A lone tryptophan is the only aromatic residue in this binding site on the ribonuclease VapC from Hyphomicrobiales. The rest of the site is largely helical, with acidic side chains interspersed among alanines, other aliphatic residues, glutamines and arginines. The starting binder is a 72-residue minibinder with three helices. All structures and binding effects described here come from computation, and none has been measured.

Target sequence: MIAFFDTNILVYAQQEGEKAEISQDLIERGGRISAQVLNEMANVLGKKSGRNWDEIALALADIERALEPVSPLTAKTTVGALVLARDHGLAFYDALIVASAIEDGCDTLYSEDMQHGRRFGRLVIVNPFLPGTP

Starting binder sequence: MSREEALLLLAYMKEQYRAIRERFDGEPVDDDDVAAAVANVVASESFREIARFTLRVQGKYLRSGRGRHLLQ

In silico complex, binder last:
């Protein structure tokens, strides 16, 4: 099983509480993220957590090491996302994440915001915070 | 946090910071600059969150032979 993570999983993993523990356990098991997730984390850590550039750099390096390789954003990914958005009625940034997960050959995309149980070929969307989900 | 975990965490942070800087600068970074930057992070309000995340997510690596090599 190859996992792919939405940004909120990484955001929760930086915090405390039940969602943080679930997220940290998932990340420890391994998986992948797109470079878009790193971009979003840099913004979140700077604006909302008040971290300086050295703190952000260390956090991102740690994330990158835990989830290597990080999937690049390419024009091919964007075109794939447009097709998904058209054909499946996805919002574009959701479609971009799904396209990235498919390109990486992932089986599971962990996301709180997308419809739990939805499938795109072999890829399944899983909300790990629902009761009874792994 | 145990003394061993603290030493491993600090060594890991120094190695990660060095790797970042050398990748951007294209040349070796001074050990004193690395130590100063990591010391600032350790003194920051964010350090507890950083340490908790790293020890939870990287714990197996840090305690492995490869991670322990960082203490050299």

Each design mutates the working design, meaning the best binder so far, which is initially the starting sequence.

## Design 1: Phe53Leu

Phe53, on binder helix 3, rests against target Ala13, Gln14, Asp62 and Ile63. With Phe53Leu installed, the binder is predicted to be far inferior. No reliable bound structure emerges. Leucine preserves hydrophobicity but probably lacks the reach and flat surface needed to span these residues.

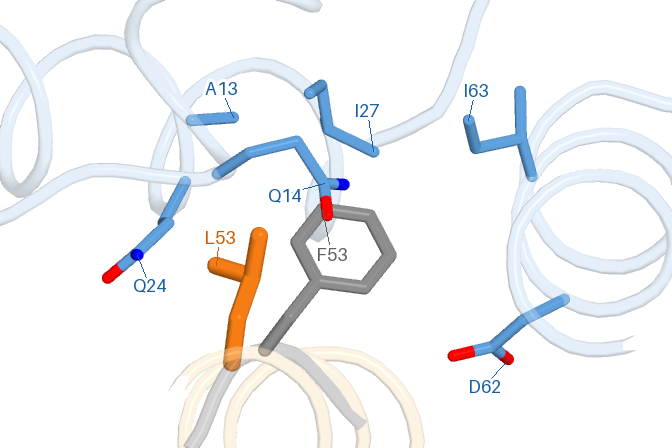
Phe53Leu is overlaid on the earlier pose, with the old side chain gray, the new one orange and target residues, including Ala13, Gln14, Asp62 and Ile63, blue. In every panel, a dashed line is a polar contact in that particular model; the description keeps to bonds found in a majority of the models.

## Design 2: Gln16Glu/Val41Gln

Gln16 on helix 1 grazes target Leu58, Ala61, Asp62 and Arg65, while Val41 on helix 2 lies against Glu55 and Leu58. Predicted affinity for Gln16Glu/Val41Gln is severely compromised, and the binder cannot be placed with confidence. A new negative charge near target Asp62 could be responsible, as could a polar amide against Leu58.

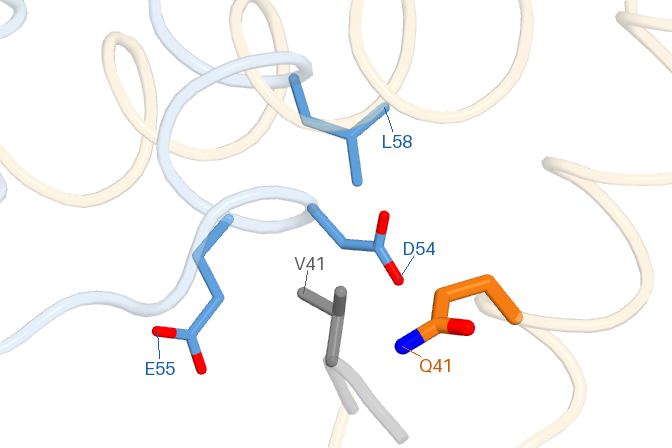
Val41Gln is overlaid on the earlier pose beside target Asp54, Glu55 and Leu58.

## Design 3: Arg23Ala

Arg23 on helix 1 has no persistent partner on the target. For the Arg23Ala variant, we expect weaker binding than for the working design. Its placement is uncertain, and the contacts do not explain the loss, although a positive charge may help near so acidic a surface.

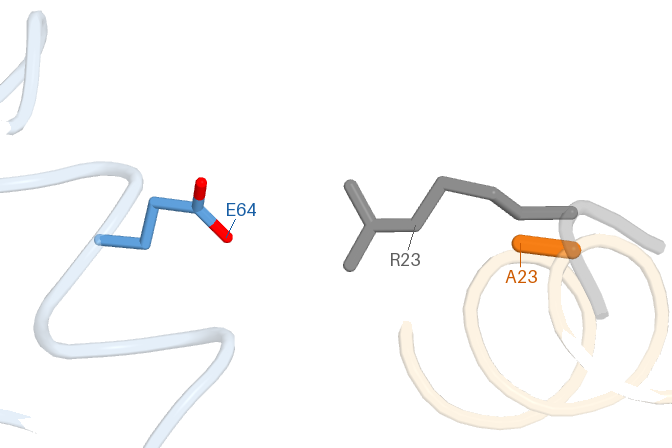
Arg23Ala is shown with target Glu64.

## Design 4: Met13Arg/Tyr17Ile/Glu49Met/Tyr61Val

On helix 1, Met13 brushes target Leu58 and Tyr17 contacts Asp54. On helix 3, Glu49 forms a salt bridge with target Arg51, and Tyr61 lies against and hydrogen-bonds to Arg65. With all four mutations installed, the binder is modelled as much poorer, with no dependable binding geometry. Losing two aromatic rings and a charge pair may contribute, but the effects cannot be separated.

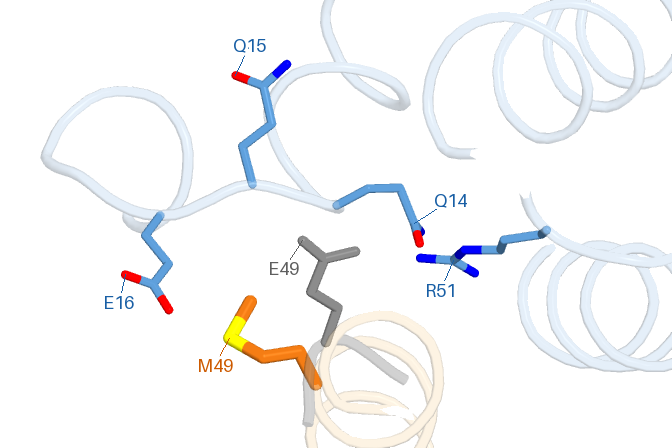
Glu49Met is overlaid on the earlier pose near target Gln14, Gln15, Glu16 and Arg51.

## Design 5: Ile20Ala/Arg23Lys/Arg52Val/Arg56His

Ile20 on helix 1 covers target Ala57 and Ala61, whereas Arg23 lacks a stable contact. On helix 3, Arg52 pairs with target Glu16 and hydrogen-bonds to the Gln15 backbone, and Arg56 touches target Gln24 and pairs with Asp25. Computed affinity for this combination falls steeply, and no trustworthy complex results. The likely cost is reduced nonpolar packing together with the loss of salt bridges.

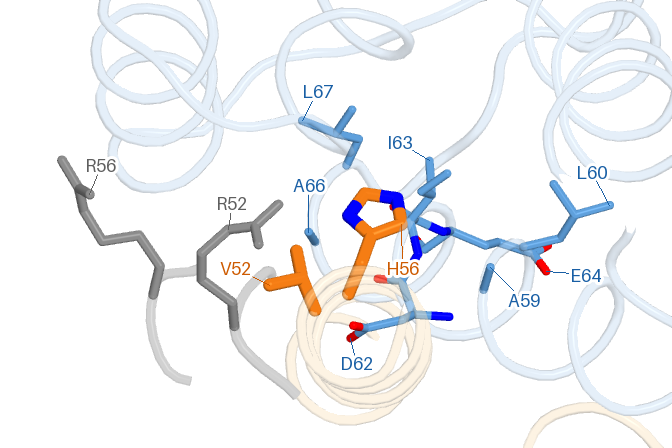
Arg52Val and Arg56His are overlaid on the earlier pose, with target residues including Asp62, Ile63, Glu64 and Ala66.

## Design 6: Phe53Glu

Glutamate replaces the ring that meets target Ala13, Gln14, Asp62 and Ile63. For Phe53Glu, we expect far weaker binding than for the working design. The bound arrangement is unresolved, but a carboxylate here would presumably shed water only to face nonpolar groups and the like charge of target Asp62.

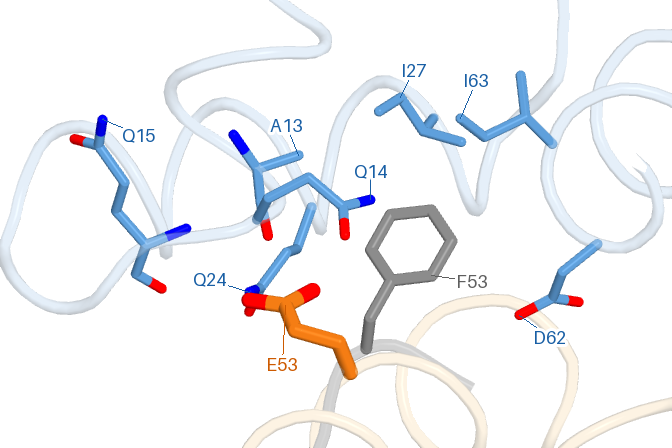
Phe53Glu is overlaid on the earlier pose among target Ala13, Gln14, Ile27, Asp62 and Ile63.

## Design 7: Ser46Ala

Ser46, early in helix 3, sits against target Arg51. With Ser46Ala installed, the binder is predicted to be superior, and it becomes the working design. Ala46 keeps that contact and adds target Glu55, while binder Val41 gains contact with Asp54. Alanine favors helices more than serine does, and its methyl group may fit well against the aliphatic stems of the target's charged side chains.

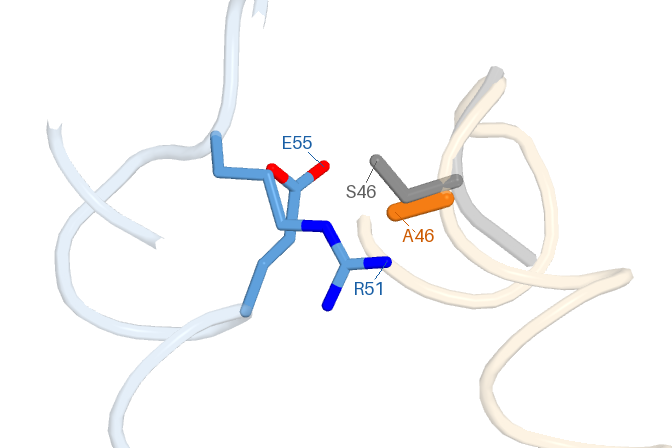
Ser46Ala is shown with target Arg51 and Glu55.

## Design 8: Tyr17Leu/Val41Ala

Binder Tyr17 now hydrogen-bonds to target Asp54 and lies against Asp54 and Leu58, while Val41 contacts both of these and Glu55. Predicted affinity for Tyr17Leu/Val41Ala is greatly reduced, with no credible docked structure. Both side chains shrink over the same patch, probably uncovering target Leu58, and leucine cannot supply the hydrogen bond.

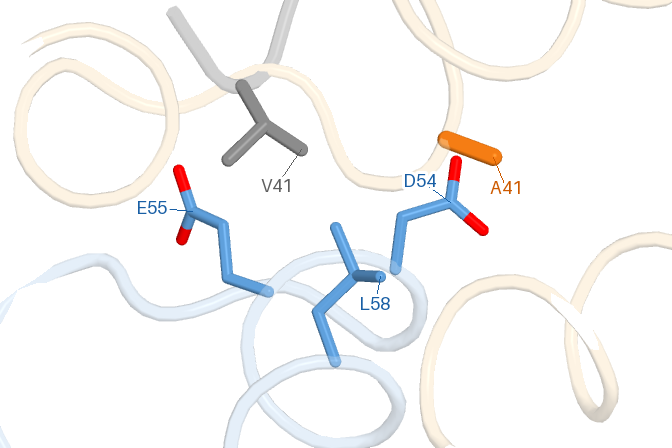
Val41Ala is overlaid on the earlier pose beside target Asp54, Glu55 and Leu58.

## Design 9: Asp33Glu/Asn40Arg/Glu49Gln/Arg56Met

Asp33 and Asn40 on helix 2 make no lasting target contact. Binder Glu49 pairs with target Arg51, and Arg56 leans on target Gln24. For this variant, we expect stronger binding than for the working design, and all four mutations are carried forward.

Met56 extends across target Gln24, Ile27 and Glu28. Glu33 remains unengaged, Arg40 skims target Asp54, and Gln49 only lightly meets Arg51 and the stretch from Gln14 to Glu16. Elsewhere, binder Ile20 gains target Leu58, and Ile50 gains Gln14 and Ala59. In exchange, binder Arg52 loses its packing and salt bridge with Glu16, and Tyr12 its packing against Asp62. Broader nonpolar contact plausibly outweighs the lost charge pairs, and a more positive binder may suit the acidic site, but no single mutation can be credited.

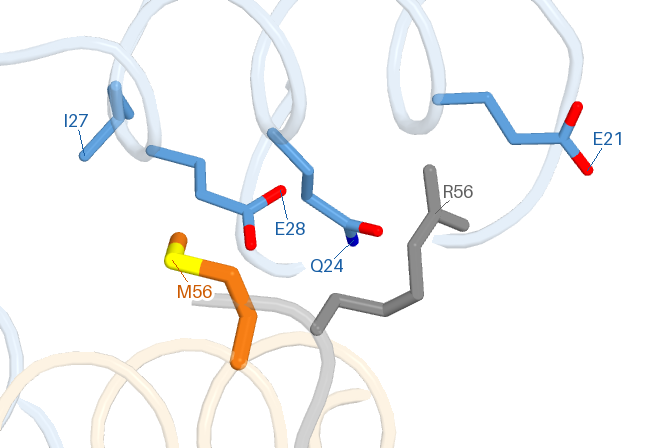
Arg56Met is shown with target Glu21, Gln24, Ile27 and Glu28.

## Design 10: Val41Ile/Met56Leu

Binder Val41 abuts target Asp54, Glu55 and Leu58, and Met56 spans target Gln24, Ile27 and Glu28. With Val41Ile/Met56Leu installed, the binder is predicted to be far inferior, and its position is uncertain. Although both mutations are conservative, isoleucine may crowd a snug contact, or branched leucine may fail to follow methionine's flexible path.

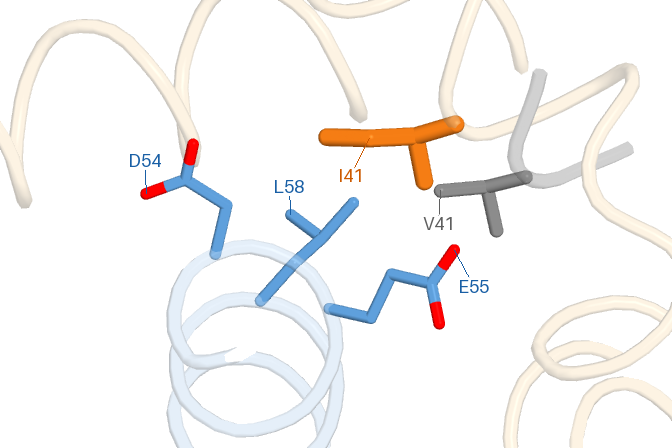
Val41Ile is shown with target Asp54, Glu55 and Leu58.

## Design 11: Thr54Ile

Thr54 on helix 3 touches and hydrogen-bonds to target Asp62. Modelled affinity for Thr54Ile is severely compromised, leaving no reliable complex to inspect. Isoleucine retains the branching but swaps the hydroxyl for a larger nonpolar group, probably depriving the aspartate of a polar partner.

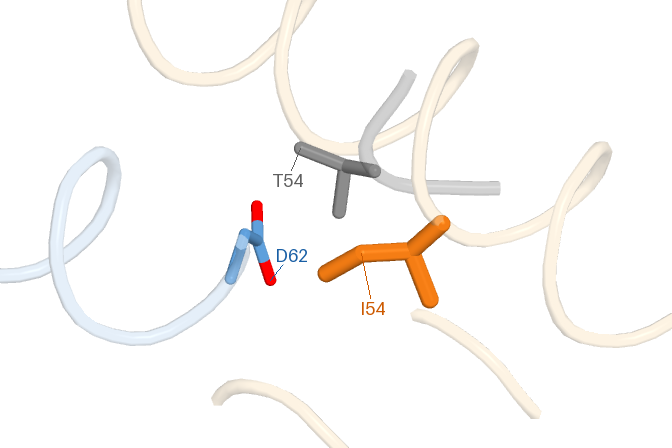
Thr54Ile is overlaid on the earlier pose next to target Asp62.

## Design 12: Tyr17Met

Binder Tyr17 lies over target Asp54 and Leu58 and hydrogen-bonds to the former. For Tyr17Met, we expect much weaker binding than for the working design. No convincing pose is found. This mutation isolates the position and suggests that a flexible hydrophobic chain cannot stand in for the ring and its hydroxyl.

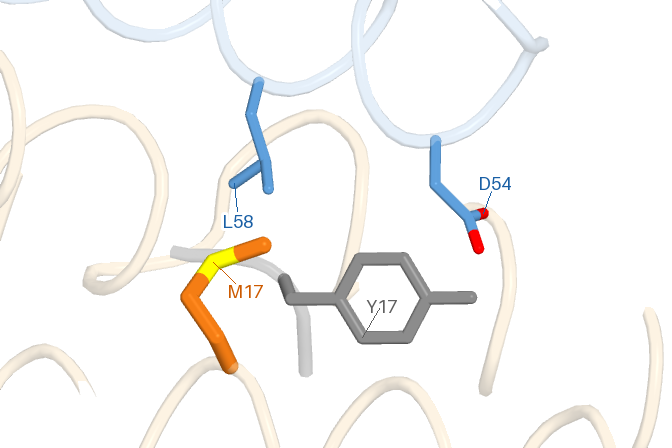
Tyr17Met is overlaid on the earlier pose beside target Asp54 and Leu58.

## Design 13: Phe53Thr

Binder Phe53 now reaches target Ile27 as well as Ala13, Gln14, Asp62 and Ile63. With Phe53Thr installed, the binder is computed to be far poorer and has no well-defined placement. Like leucine and glutamate, threonine probably cannot fill the space occupied by the aromatic ring.

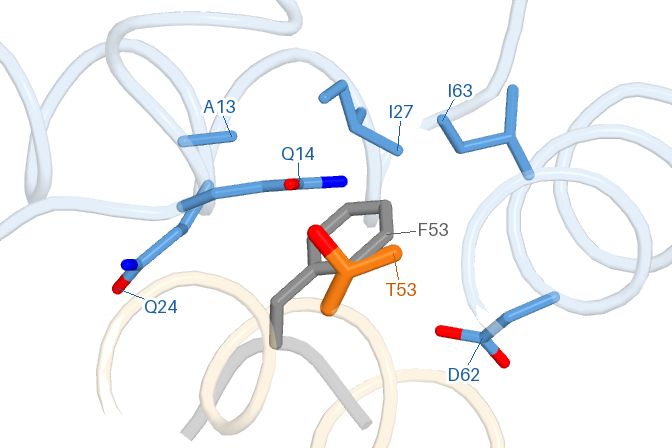
Phe53Thr is shown among target Ala13, Gln14, Gln24, Ile27, Asp62 and Ile63.

## Design 14: Gln16Tyr

In the working design, Gln16 hydrogen-bonds to target Arg65. Predicted affinity for Gln16Tyr drops sharply, and the new contacts cannot be assigned. The ring may be too bulky here. A preference for a slender, neutral amide would also fit design 2, although glutamate was not tested alone.

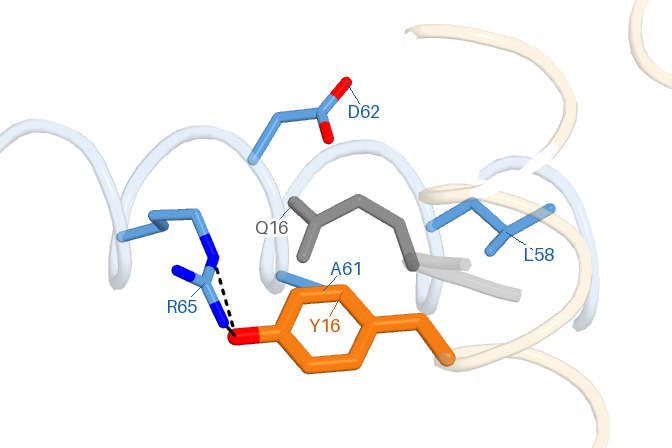
Gln16Tyr is shown with target Leu58, Ala61, Asp62 and Arg65.

## Design 15: Ile50Ser/Arg66Lys

Ile50 on helix 3 contacts target Gln14 and Ala59, and Arg66, in a binder loop, forms a salt bridge with target Glu68. For Ile50Ser/Arg66Lys, we expect stronger binding than for the working design, and both mutations are kept.

Ser50 retains only target Gln14, and Lys66 has no consistent partner. Binder Gln16 gains a hydrogen bond to target Asp62, while Thr54 loses its packing against that residue. A smaller side chain might let the helices settle differently, but these contacts, mostly losses, do not clearly explain the gain.

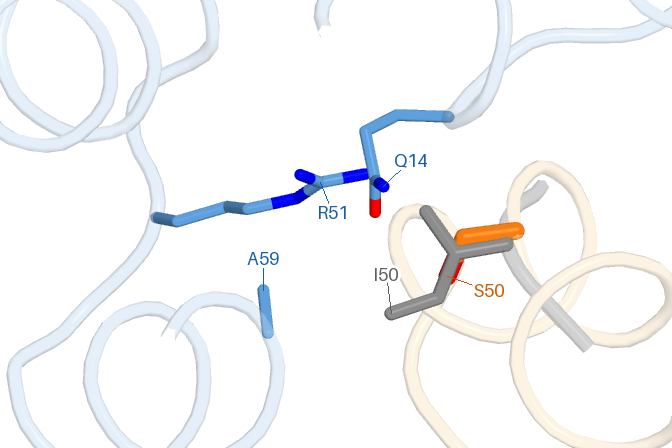
Ile50Ser is shown with target Gln14, Arg51 and Ala59.

## Design 16: Tyr17Arg/Ile20Val/Arg21His/Lys60Pro

On helix 1, Tyr17 engages target Asp54 and Leu58, Ile20 covers Trp53, Ala57, Leu58 and Ala61, and Arg21 just reaches Trp53. Lys60 on helix 3 rests against target Glu28 and Ala66 and hydrogen-bonds to the Glu28 backbone. With these mutations installed, the binder is predicted to be far inferior, with no dependable bound structure. Proline probably distorts helix 3, and the other changes may erode the packing of helix 1.

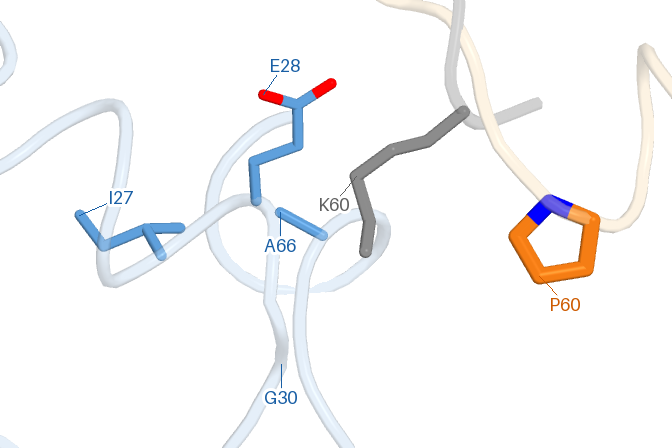
Lys60Pro is overlaid on the earlier pose near target Ile27, Glu28, Gly30 and Ala66.

## Final design

The best design is design 15, which carries Asp33Glu/Asn40Arg/Ser46Ala/Glu49Gln/Ile50Ser/Arg56Met/Arg66Lys. It is predicted to bind far better than the starting binder, and its interface is modelled with confidence.

Final binder sequence: MSREEALLLLAYMKEQYRAIRERFDGEPVDDDEVAAAVARVVASEAFRQSARFTLMVQGKYLRSGKGRHLLQ

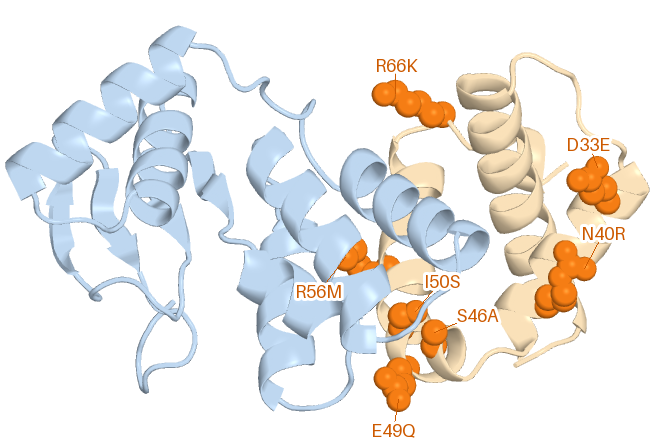
The final complex is shown with the target pale blue, the binder pale orange and side chains that differ from the start as orange spheres.

The predictions favor a binder that combines an aromatic anchor with polar partners for target Asp62. Binder Phe53 supplies the anchor among target Ala13, Gln14, Gln24, Ile27 and Ile63, while Tyr12, Gln16 and Thr54 hydrogen-bond to the aspartate. Around target Leu58, the favored arrangement is tyrosine at binder position 17, bonded to Asp54, with aliphatic Ile20 and Val41 alongside. Alanine is preferred to serine at position 46. Flexible Met56 and small Ser50 also fit, though each arrives with other mutations. Binder Arg23, Lys60 and Arg63 complement target Glu64 and Glu28.

The predictions disfavor giving up the ring at position 53 or 17, replacing the hydroxyl at 54 with nonpolar bulk, placing tyrosine at 16 and trimming Arg23 to alanine. Substitutions at Val41 and proline within helix 3 also appear unfavorable, although that evidence comes only from combined mutations.